Editing an antibody Fv against the UPF0102 protein EON61_06340

The target was EON61_06340, a UPF0102 protein from Alphaproteobacteria, or possibly one domain of it. Its site combined a helix bearing exposed hydrophobic side chains with neighbouring strands and loops rich in lysine, arginine and proline.

Target sequence: MRRLRERKGRRAENAAALWLQMKGYRILDRRARTPACEIDLIATKKNMLAFVEVKMRSRHETALESVTPGLRRRIEQAARIWTTSRHKLQNHNWRFDIVLMSPGRLPRHMPDAWRAEN

Starting antibody Fv: VH: DVQLQQSGAELVRPGASVKLSCKASGYSFTSIPIHWVKQTPVHGLEWIGAIFPKYGLSAYSQKFKGKATKTADKSSSTAYMELRSLTSEDSAVYYCTIVTPDIYGLNYWGQGTLVTVSS VL: DIVMTQSPKSMSMSVGERVTLSCKASENAYNELSWYQQKPEQSPKLLIYGASSRATGVPDRFTGSGSATDFTLTLSSVQAEDLADYYCGQGAQPPITFGAGTKLELK

Predicted starting complex, target first:
Amino acid sequence: MRRLRERKGRRAENAAALWLQMKGYRILDRRARTPACEIDLIATKKNMLAFVEVKMRSRHETALESVTPGLRRRIEQAARIWTTSRHKLQNHNWRFDIVLMSPGRLPRHMPDAWRAEN
Amino acid sequence: DVQLQQSGAELVRPGASVKLSCKASGYSFTSIPIHWVKQTPVHGLEWIGAIFPKYGLSAYSQKFKGKATKTADKSSSTAYMELRSLTSEDSAVYYCTIVTPDIYGLNYWGQGTLVTVSS
Amino acid sequence: DIVMTQSPKSMSMSVGERVTLSCKASENAYNELSWYQQKPEQSPKLLIYGASSRATGVPDRFTGSGSATDFTLTLSSVQAEDLADYYCGQGAQPPITFGAGTKLELK
């Protein structure tokens, strides 16, 4: 079960990355491990730095609800950790995105899905 | 300079297939997805899909699944699109086009290939 | 699919007039909207991306604005070489979809 779920998660993340690249994003990291959590995708577009959570859902309108406040805080912490050692990215504007994957359908990208808390 | 050079016009019969080509130059062919767009007077511009040459992976608009097949030849920096079971509704100009990093629009276009399906 | 609705369908103008073209999306397209110019027998040419950023070599008389569902292309002073078809296209959600276009003609 864990290996099958991990394979499905990797396929979903690869499909999300492909769609972002088709839109002109550059992928900087995938499954980026930090002490706070693992970030599914990190992408850039101009001076914007997107930290992307990839979710498998059957209904689009529930995407933001599927990323709990606790998970959001961990992703925000992970973004700080990941960015600290990358001096060229220090002046980039941060964005937290969701990509919603549904079986048999093209991905839906929700840029700026939430904003970091103070 | 980025260029997308497309194959010449095609006059084909209903039921046949046609394979269109798009030769890329002036950038790293494998690093940027190639999009295909159909244009007709009736429907205007319609996105068919894209292929990422590095992985050979394709995405298609639902309307064009089963009609169009996209491939890429890395060694010749050429993308292909085959249209099958042609009907008069497939008569159109077909463009290849790319979205380069940091620009969110289709900023380089081939010259287009006219496909005419006639009985 | 996101439906893109353009208005007007066509417009006759004199050189020097200010022109405003409208593009509306059926769903939130964020700022993932581009404007294209197409002259007869030519491929589309990117004018505006990201709703408001001009592509290289595009004169500053072309201004893109708007977000979410309502977008506008403004020509501050139409020139003879601006007579063409204008399309909007969204890249926010696949499939990429385009408006039906606005034809800009000389009076």

Binder residues are marked HC for the heavy chain or LC for the light chain, and unmarked residues belong to the target. Numbering is sequential along each chain and follows no antibody scheme. All structures and outcomes were computed from models of the interface, and none was measured.

At the start, the HC gathered around L18, Q21 and M22 on the helix, while its CDR3 reached K45 and K46. The LC met W19, K23, K45, K46 and the stretch from L106 to P111.

The first mutant was HC A50->L/L57->I/D102->W. The original residues lay against M22, L18 and K46, respectively. When these edits were applied, predicted binding fell sharply, and they were dropped. The complex could not be modelled reliably. Leucine may have crowded M22, or tryptophan may have suited K46 less than an acid did, but the edits were not tested separately.

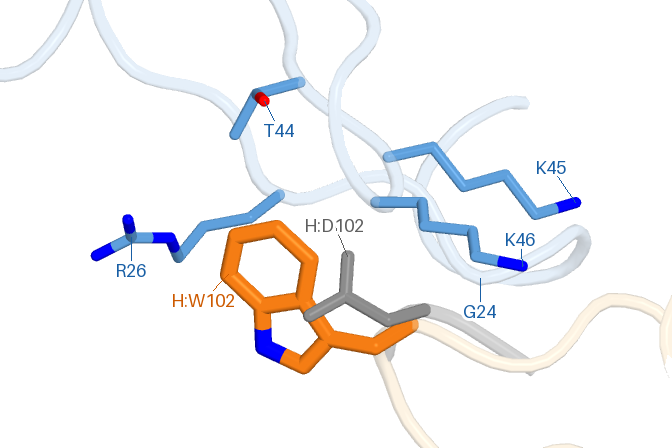
HC D102->W near target G24, R26, T44, K45 and K46, with the old side chain gray, the new one orange and target residues blue. Only one of the repeated predictions is pictured each time, with dashes for its possible hydrogen bonds; the text counts only contacts that most of the models share.

The next mutant combined HC P33->Q with LC G91->S/A92->Y. HC P33 rested on M22, LC G91 grazed W19 and K23, and the backbone of LC A92 hydrogen-bonded to K23. Modelled with the target, this variant seemed a far weaker binder and was set aside. It had no dependable placement on the target. All three edits added bulk, which may have prevented a close approach.

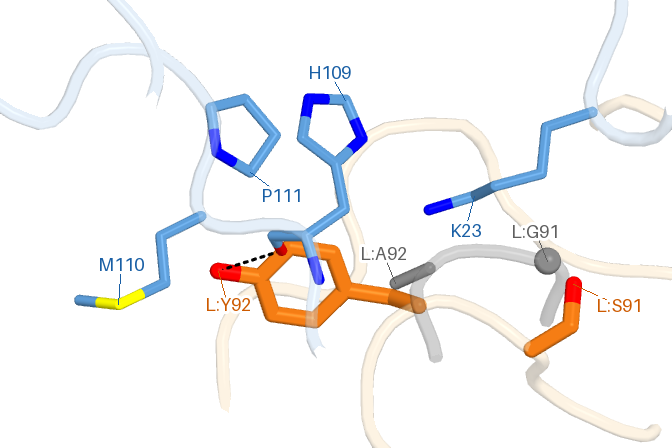
LC G91->S/A92->Y beside target K23, H109, M110 and P111.

LC Y30->F removed the hydroxyl from a CDR1 ring that lay against P111. The binder bearing it was predicted to underperform the starting design, which was retained. Phenylalanine still met P111, so the contacts did not explain the loss.

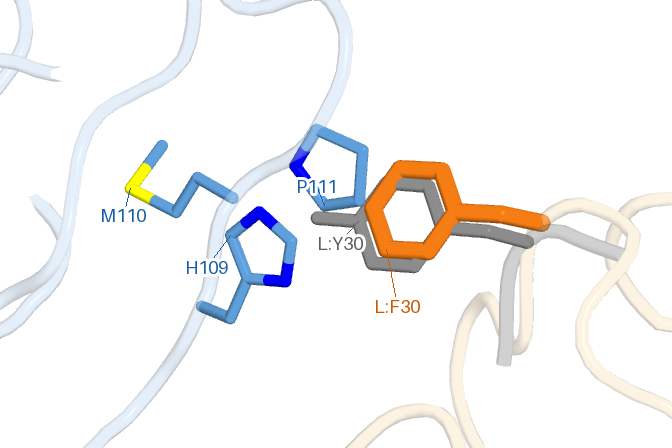
LC Y30->F beside target H109, M110 and P111.

LC P95->M replaced a CDR3 proline that only brushed L106. With this edit, computed binding dropped steeply, and the proline stayed. No convincing bound arrangement emerged. Because proline restricts the backbone, it probably mattered by shaping the loop, in which the adjacent LC P94 met W19, L106 and P107.

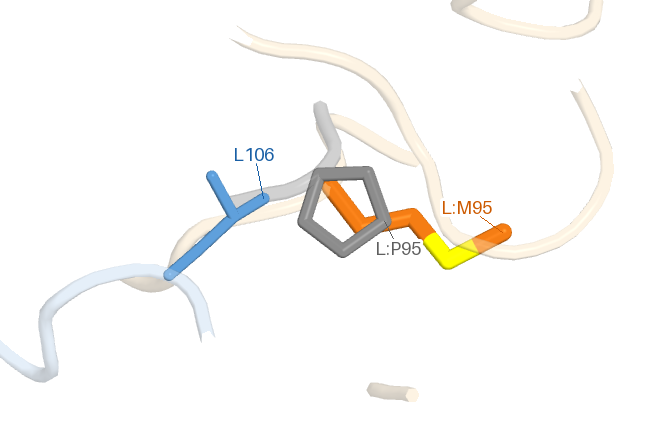
LC P95->M beside target L106.

HC Y55->N put a small amide in place of a CDR2 ring that made only glancing contact with R30. In the modelled complex, the mutant appeared to bind more strongly, and it became the best design so far. The asparagine had no lasting target contact, but on the other chain LC P95 now settled against L106. Removing a bulky ring at the rim may have let the Fv seat itself better.

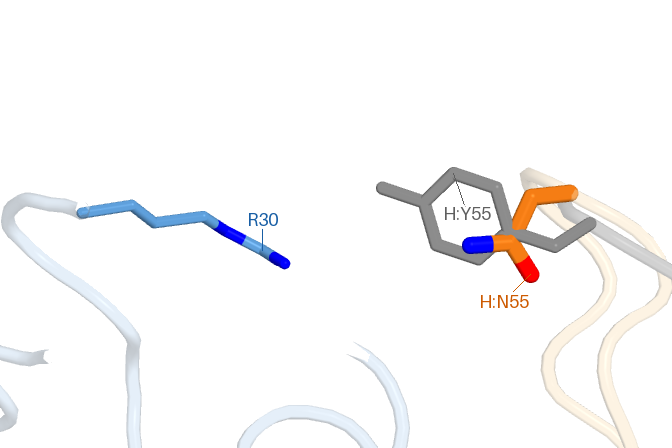
HC Y55->N near target R30.

On that background, LC E27->Y/Y30->T altered two CDR1 residues, a glutamate that formed a salt bridge with R108 and the tyrosine against P111. This binder fell far short of the best design so far in the predictions and was discarded. Its position on the target was uncertain. Losing the charge pair, the ring's broad surface or both could have been responsible.

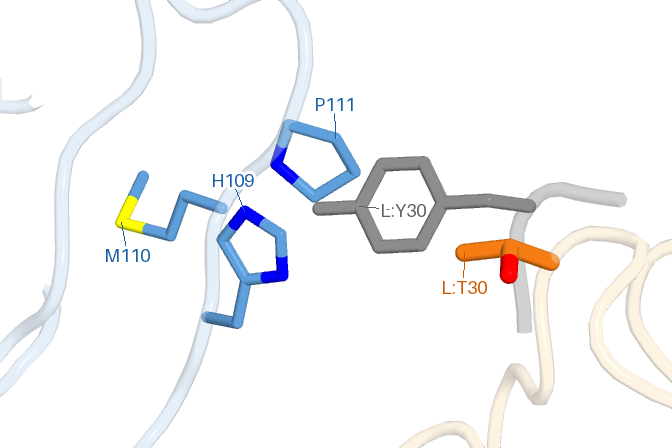
LC Y30->T beside target H109, M110 and P111.

The following mutant was LC Y30->F/E32->Q/Q93->G. LC Y30 touched P111, and LC E32, originally paired with K45, by now formed a salt bridge with K23. LC Q93 lay along R108 and hydrogen-bonded to the H109 backbone. When these edits were applied, predicted binding rose, and all three were carried forward.

The binder shifted on the target. LC F30 now covered R108, H109 and M110, LC Q32 hydrogen-bonded to K23 and leaned on P111, and LC G93 lightly touched W19, P107 and R108. Elsewhere, HC P33 reached G24, the HC I103 backbone bonded to K45, and LC I2 met R108. HC F52 let go of L18 and Q21, and HC P33 also left Q21. Glycine may have made room for this arrangement, although no single edit could be credited. Since LC Y30->F alone had been unfavourable, its effect may have depended on its surroundings.

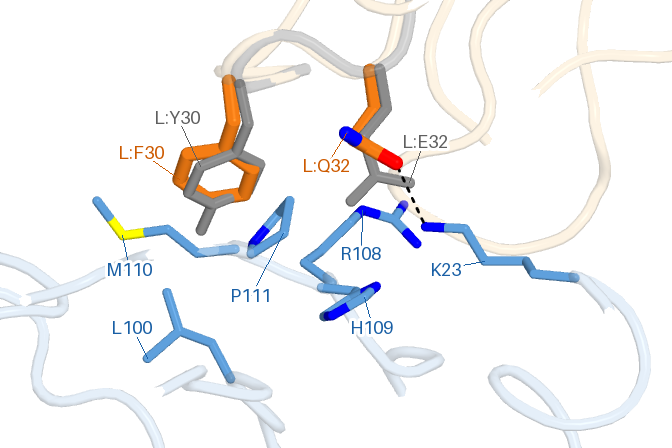
LC Y30->F/E32->Q with target K23, L100, R108, H109, M110 and P111, the earlier binder superimposed on the mutant's pose.

HC V99->T swapped a methyl group for a hydroxyl in CDR3, where valine just reached K23 and K45. Modelled in complex, the mutant seemed about the same as a binder, and valine was retained. Threonine formed a hydrogen bond to K45. Such a bond must repay the cost of stripping water from both partners, and here the exchange may have been roughly even.

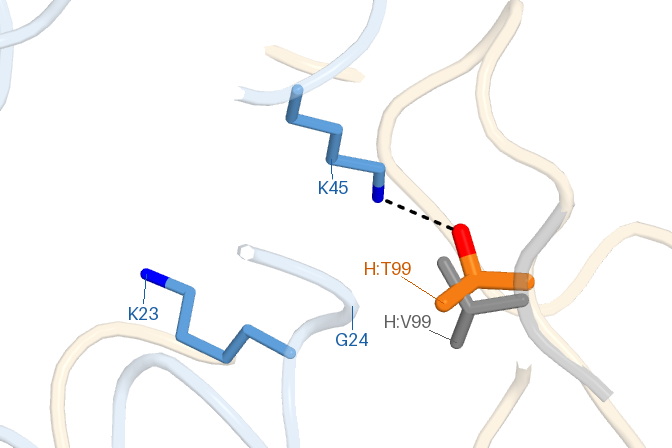
HC V99->T beside target K23, G24 and K45.

HC H35->F changed a CDR1 histidine that pressed against M22 and hydrogen-bonded to its backbone. The binder bearing phenylalanine was predicted to do far worse than the best design so far and was rejected. It could not be placed with confidence. Phenylalanine is larger and has no ring nitrogen, so a lost hydrogen bond and crowding were both plausible causes.

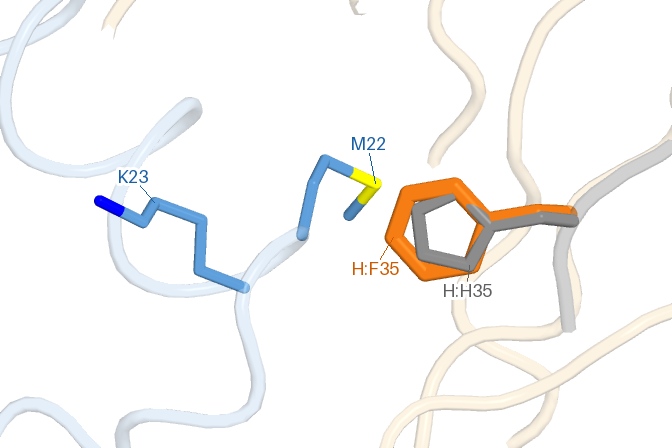
HC H35->F with target M22 and K23, the mutant superimposed on the earlier design's pose.

HC V99->I/I103->V lengthened one CDR3 side chain and shortened another. HC V99 skimmed K23 and K45, while HC I103 bonded to K45 through its backbone. With these edits, expected binding went up, and the mutant became the best design so far. HC I99 now lay against K23 and HC V103 kept the backbone bond, although HC P33 lost contact with G24. Isoleucine's extra carbon may have covered the hydrocarbon stem of K23 better than valine or threonine could, but the accompanying edit may also have contributed.

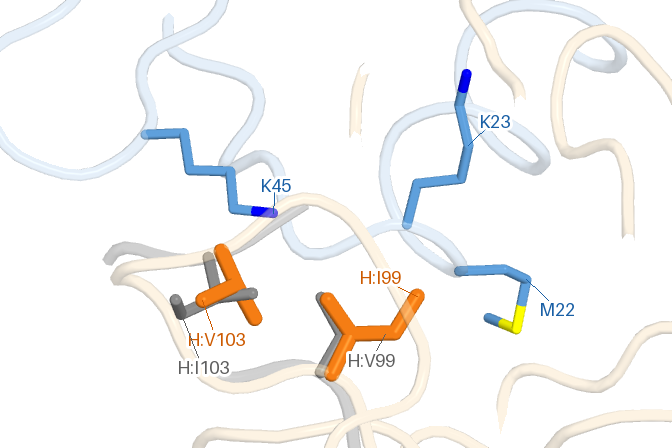
HC V99->I/I103->V beside target M22, K23 and K45.

HC S31->K added a positive charge at a CDR1 position with no consistent target contact. The modelled variant seemed to bind about as well as the best design so far and was not adopted. HC L57 gained contact with M22 and LC Q32 bonded to the H109 backbone, while LC P94 left L106. The lysine itself found no regular partner, which probably explained its small effect.

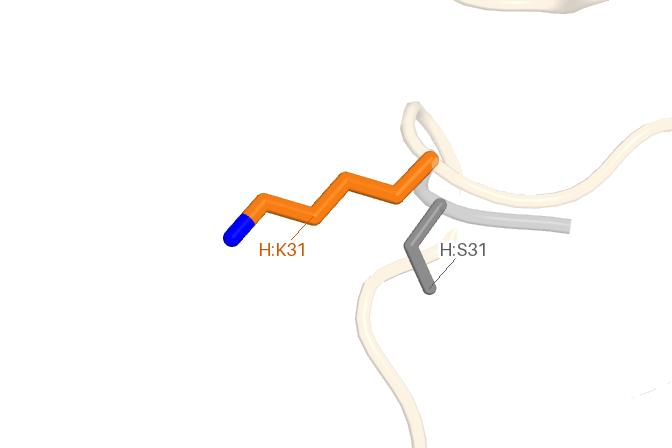
HC S31->K, with no target residue near enough to be drawn.

HC S58->T added a methyl group to a CDR2 serine at the fringe of L18. This binder performed like the best design so far in the predictions, so serine stayed. Threonine brushed L18 and M22, presumably too lightly to bury much more surface.

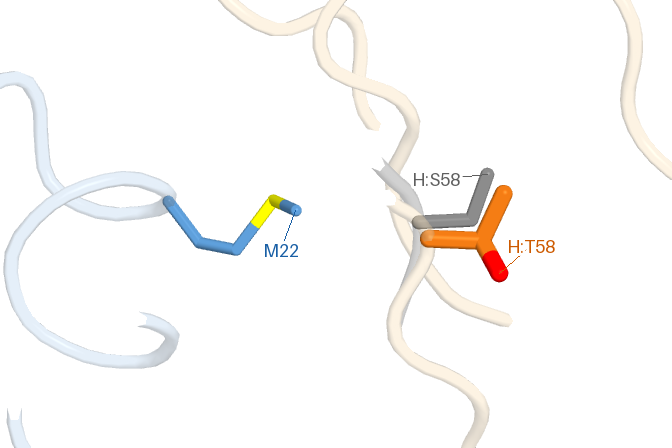
HC S58->T near target M22.

HC L57->M exchanged the branched side chain resting on L18 for a more flexible one. When the edit was applied, predicted binding stayed essentially flat, and leucine was kept. Methionine also rested on L18, suggesting that either hydrophobic side chain could serve.

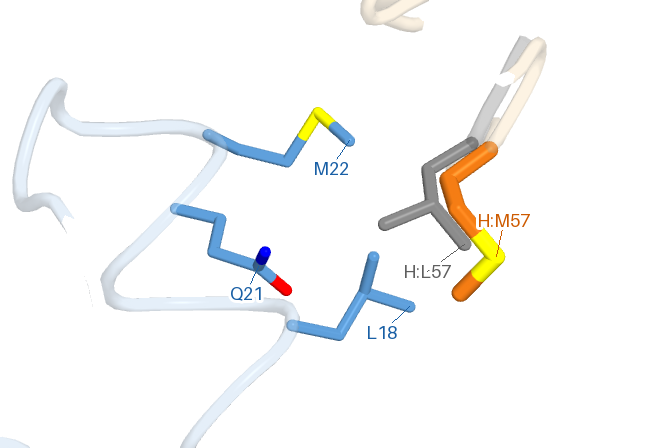
HC L57->M beside target L18, Q21 and M22.

Another mutant joined HC S58->P to LC F30->I/G93->R. HC S58 grazed L18, LC F30 covered R108, H109 and M110, and LC G93 lightly met W19, P107 and R108. In the model it appeared a much weaker binder, and it was abandoned. No trustworthy complex was obtained. Arginine would have brought bulk and like charge close to R108, but the lost ring or a proline-distorted HC CDR2 could equally have mattered.

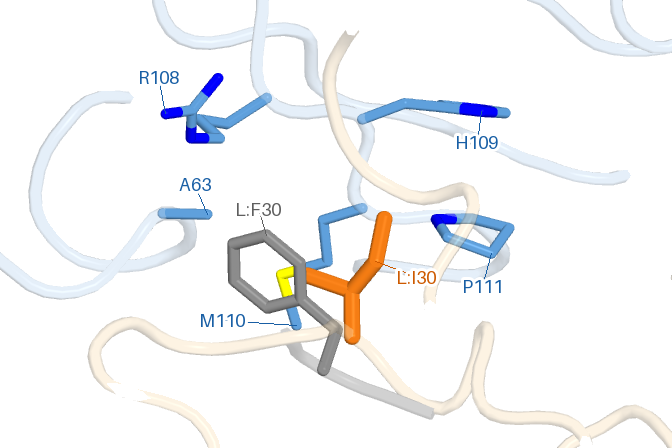
LC F30->I with target A63, R108, H109, M110 and P111, the mutant superimposed on the earlier design's pose.

HC Y104->P was then combined with LC A92->S/G93->A. HC Y104 lay against Y25 and K45, the LC A92 backbone hydrogen-bonded to W19 and to the H109 backbone, and LC G93 skimmed W19, P107 and R108. The binder bearing these edits was predicted to underperform the best design so far by a wide margin and was not kept.

LC S92 preserved its backbone bonds and added a side-chain bond to the H109 backbone. LC A93 met R108, HC P33 met G24, and HC D102 met K46. However, HC P104 scarcely reached K45, and LC F30 left R108. The backbone bonds from HC V103 to K45 and from LC G91 to W19 also disappeared. Proline may have disturbed HC CDR3 as well as removing its ring, and alanine may have displaced LC CDR3.

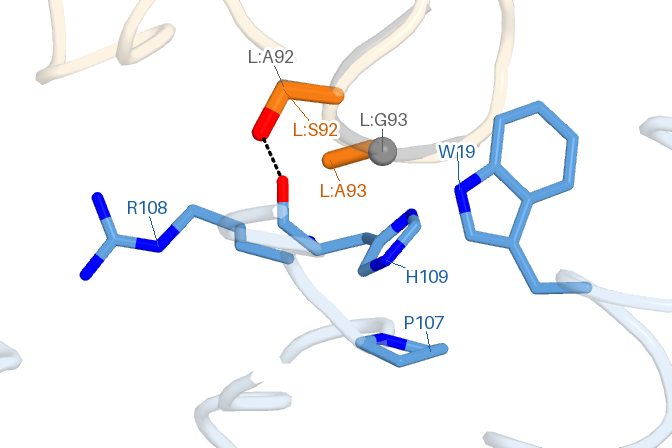
LC A92->S/G93->A beside target W19, P107, R108 and H109.

LC A92->S was also made alone, changing the alanine whose backbone bonded to W19 and H109. With this edit, computed binding stayed about level, and alanine was retained. Serine kept those backbone bonds, which evidently tolerated either small side chain. The preceding loss therefore probably involved HC Y104->P, LC G93->A or both.

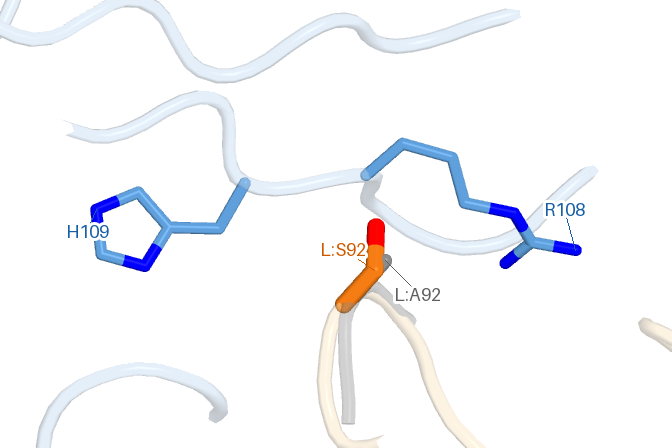
LC A92->S beside target R108 and H109.

The best design overall carried HC Y55->N/V99->I/I103->V and LC Y30->F/E32->Q/Q93->G. It was predicted to bind far better than the starting Fv, and its interface was modelled with confidence.

Final sequence: VH: DVQLQQSGAELVRPGASVKLSCKASGYSFTSIPIHWVKQTPVHGLEWIGAIFPKNGLSAYSQKFKGKATKTADKSSSTAYMELRSLTSEDSAVYYCTIITPDVYGLNYWGQGTLVTVSS VL: DIVMTQSPKSMSMSVGERVTLSCKASENAFNQLSWYQQKPEQSPKLLIYGASSRATGVPDRFTGSGSATDFTLTLSSVQAEDLADYYCGQGAGPPITFGAGTKLELK

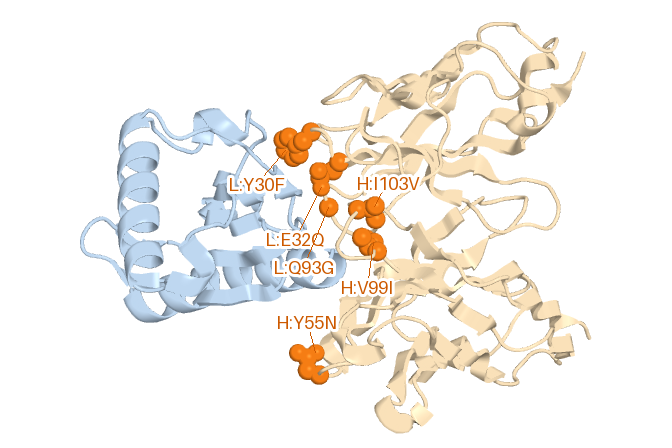
The whole final complex, with the target pale blue, the binder pale orange and side chains that differ from the start as orange spheres.

Against this target, the predictions favoured a close, largely nonpolar fit around the helix. HC P33, HC H35 and HC A50 surrounded M22, with the histidine also bonding to its backbone. Leucine or methionine at HC 57 covered L18, while HC W47, LC P94 and LC I96 met W19. Around the lysines, the favoured combination placed aliphatic HC I99 and the amide of LC Q32 at K23, the HC V103 backbone at K45, and aromatic HC Y104 across Y25 and K45.

Along the stretch from R105 to P111, the models favoured an acid at LC 27 to pair with R105 and R108, a ring at LC 30, and proline at LC 95. Small residues were preferred at LC 91 to 93, where the backbone supplied hydrogen bonds to W19, K23 and H109. Extra side-chain hydrogen bonds did not reliably help. The clearest changes to avoid were phenylalanine at HC 35 and methionine at LC 95. Less certainly, because the edits came in groups, the predictions also discouraged adding bulk beside M22 or within LC CDR3, and removing the acid at LC 27 or the rings at LC 30 and HC 104.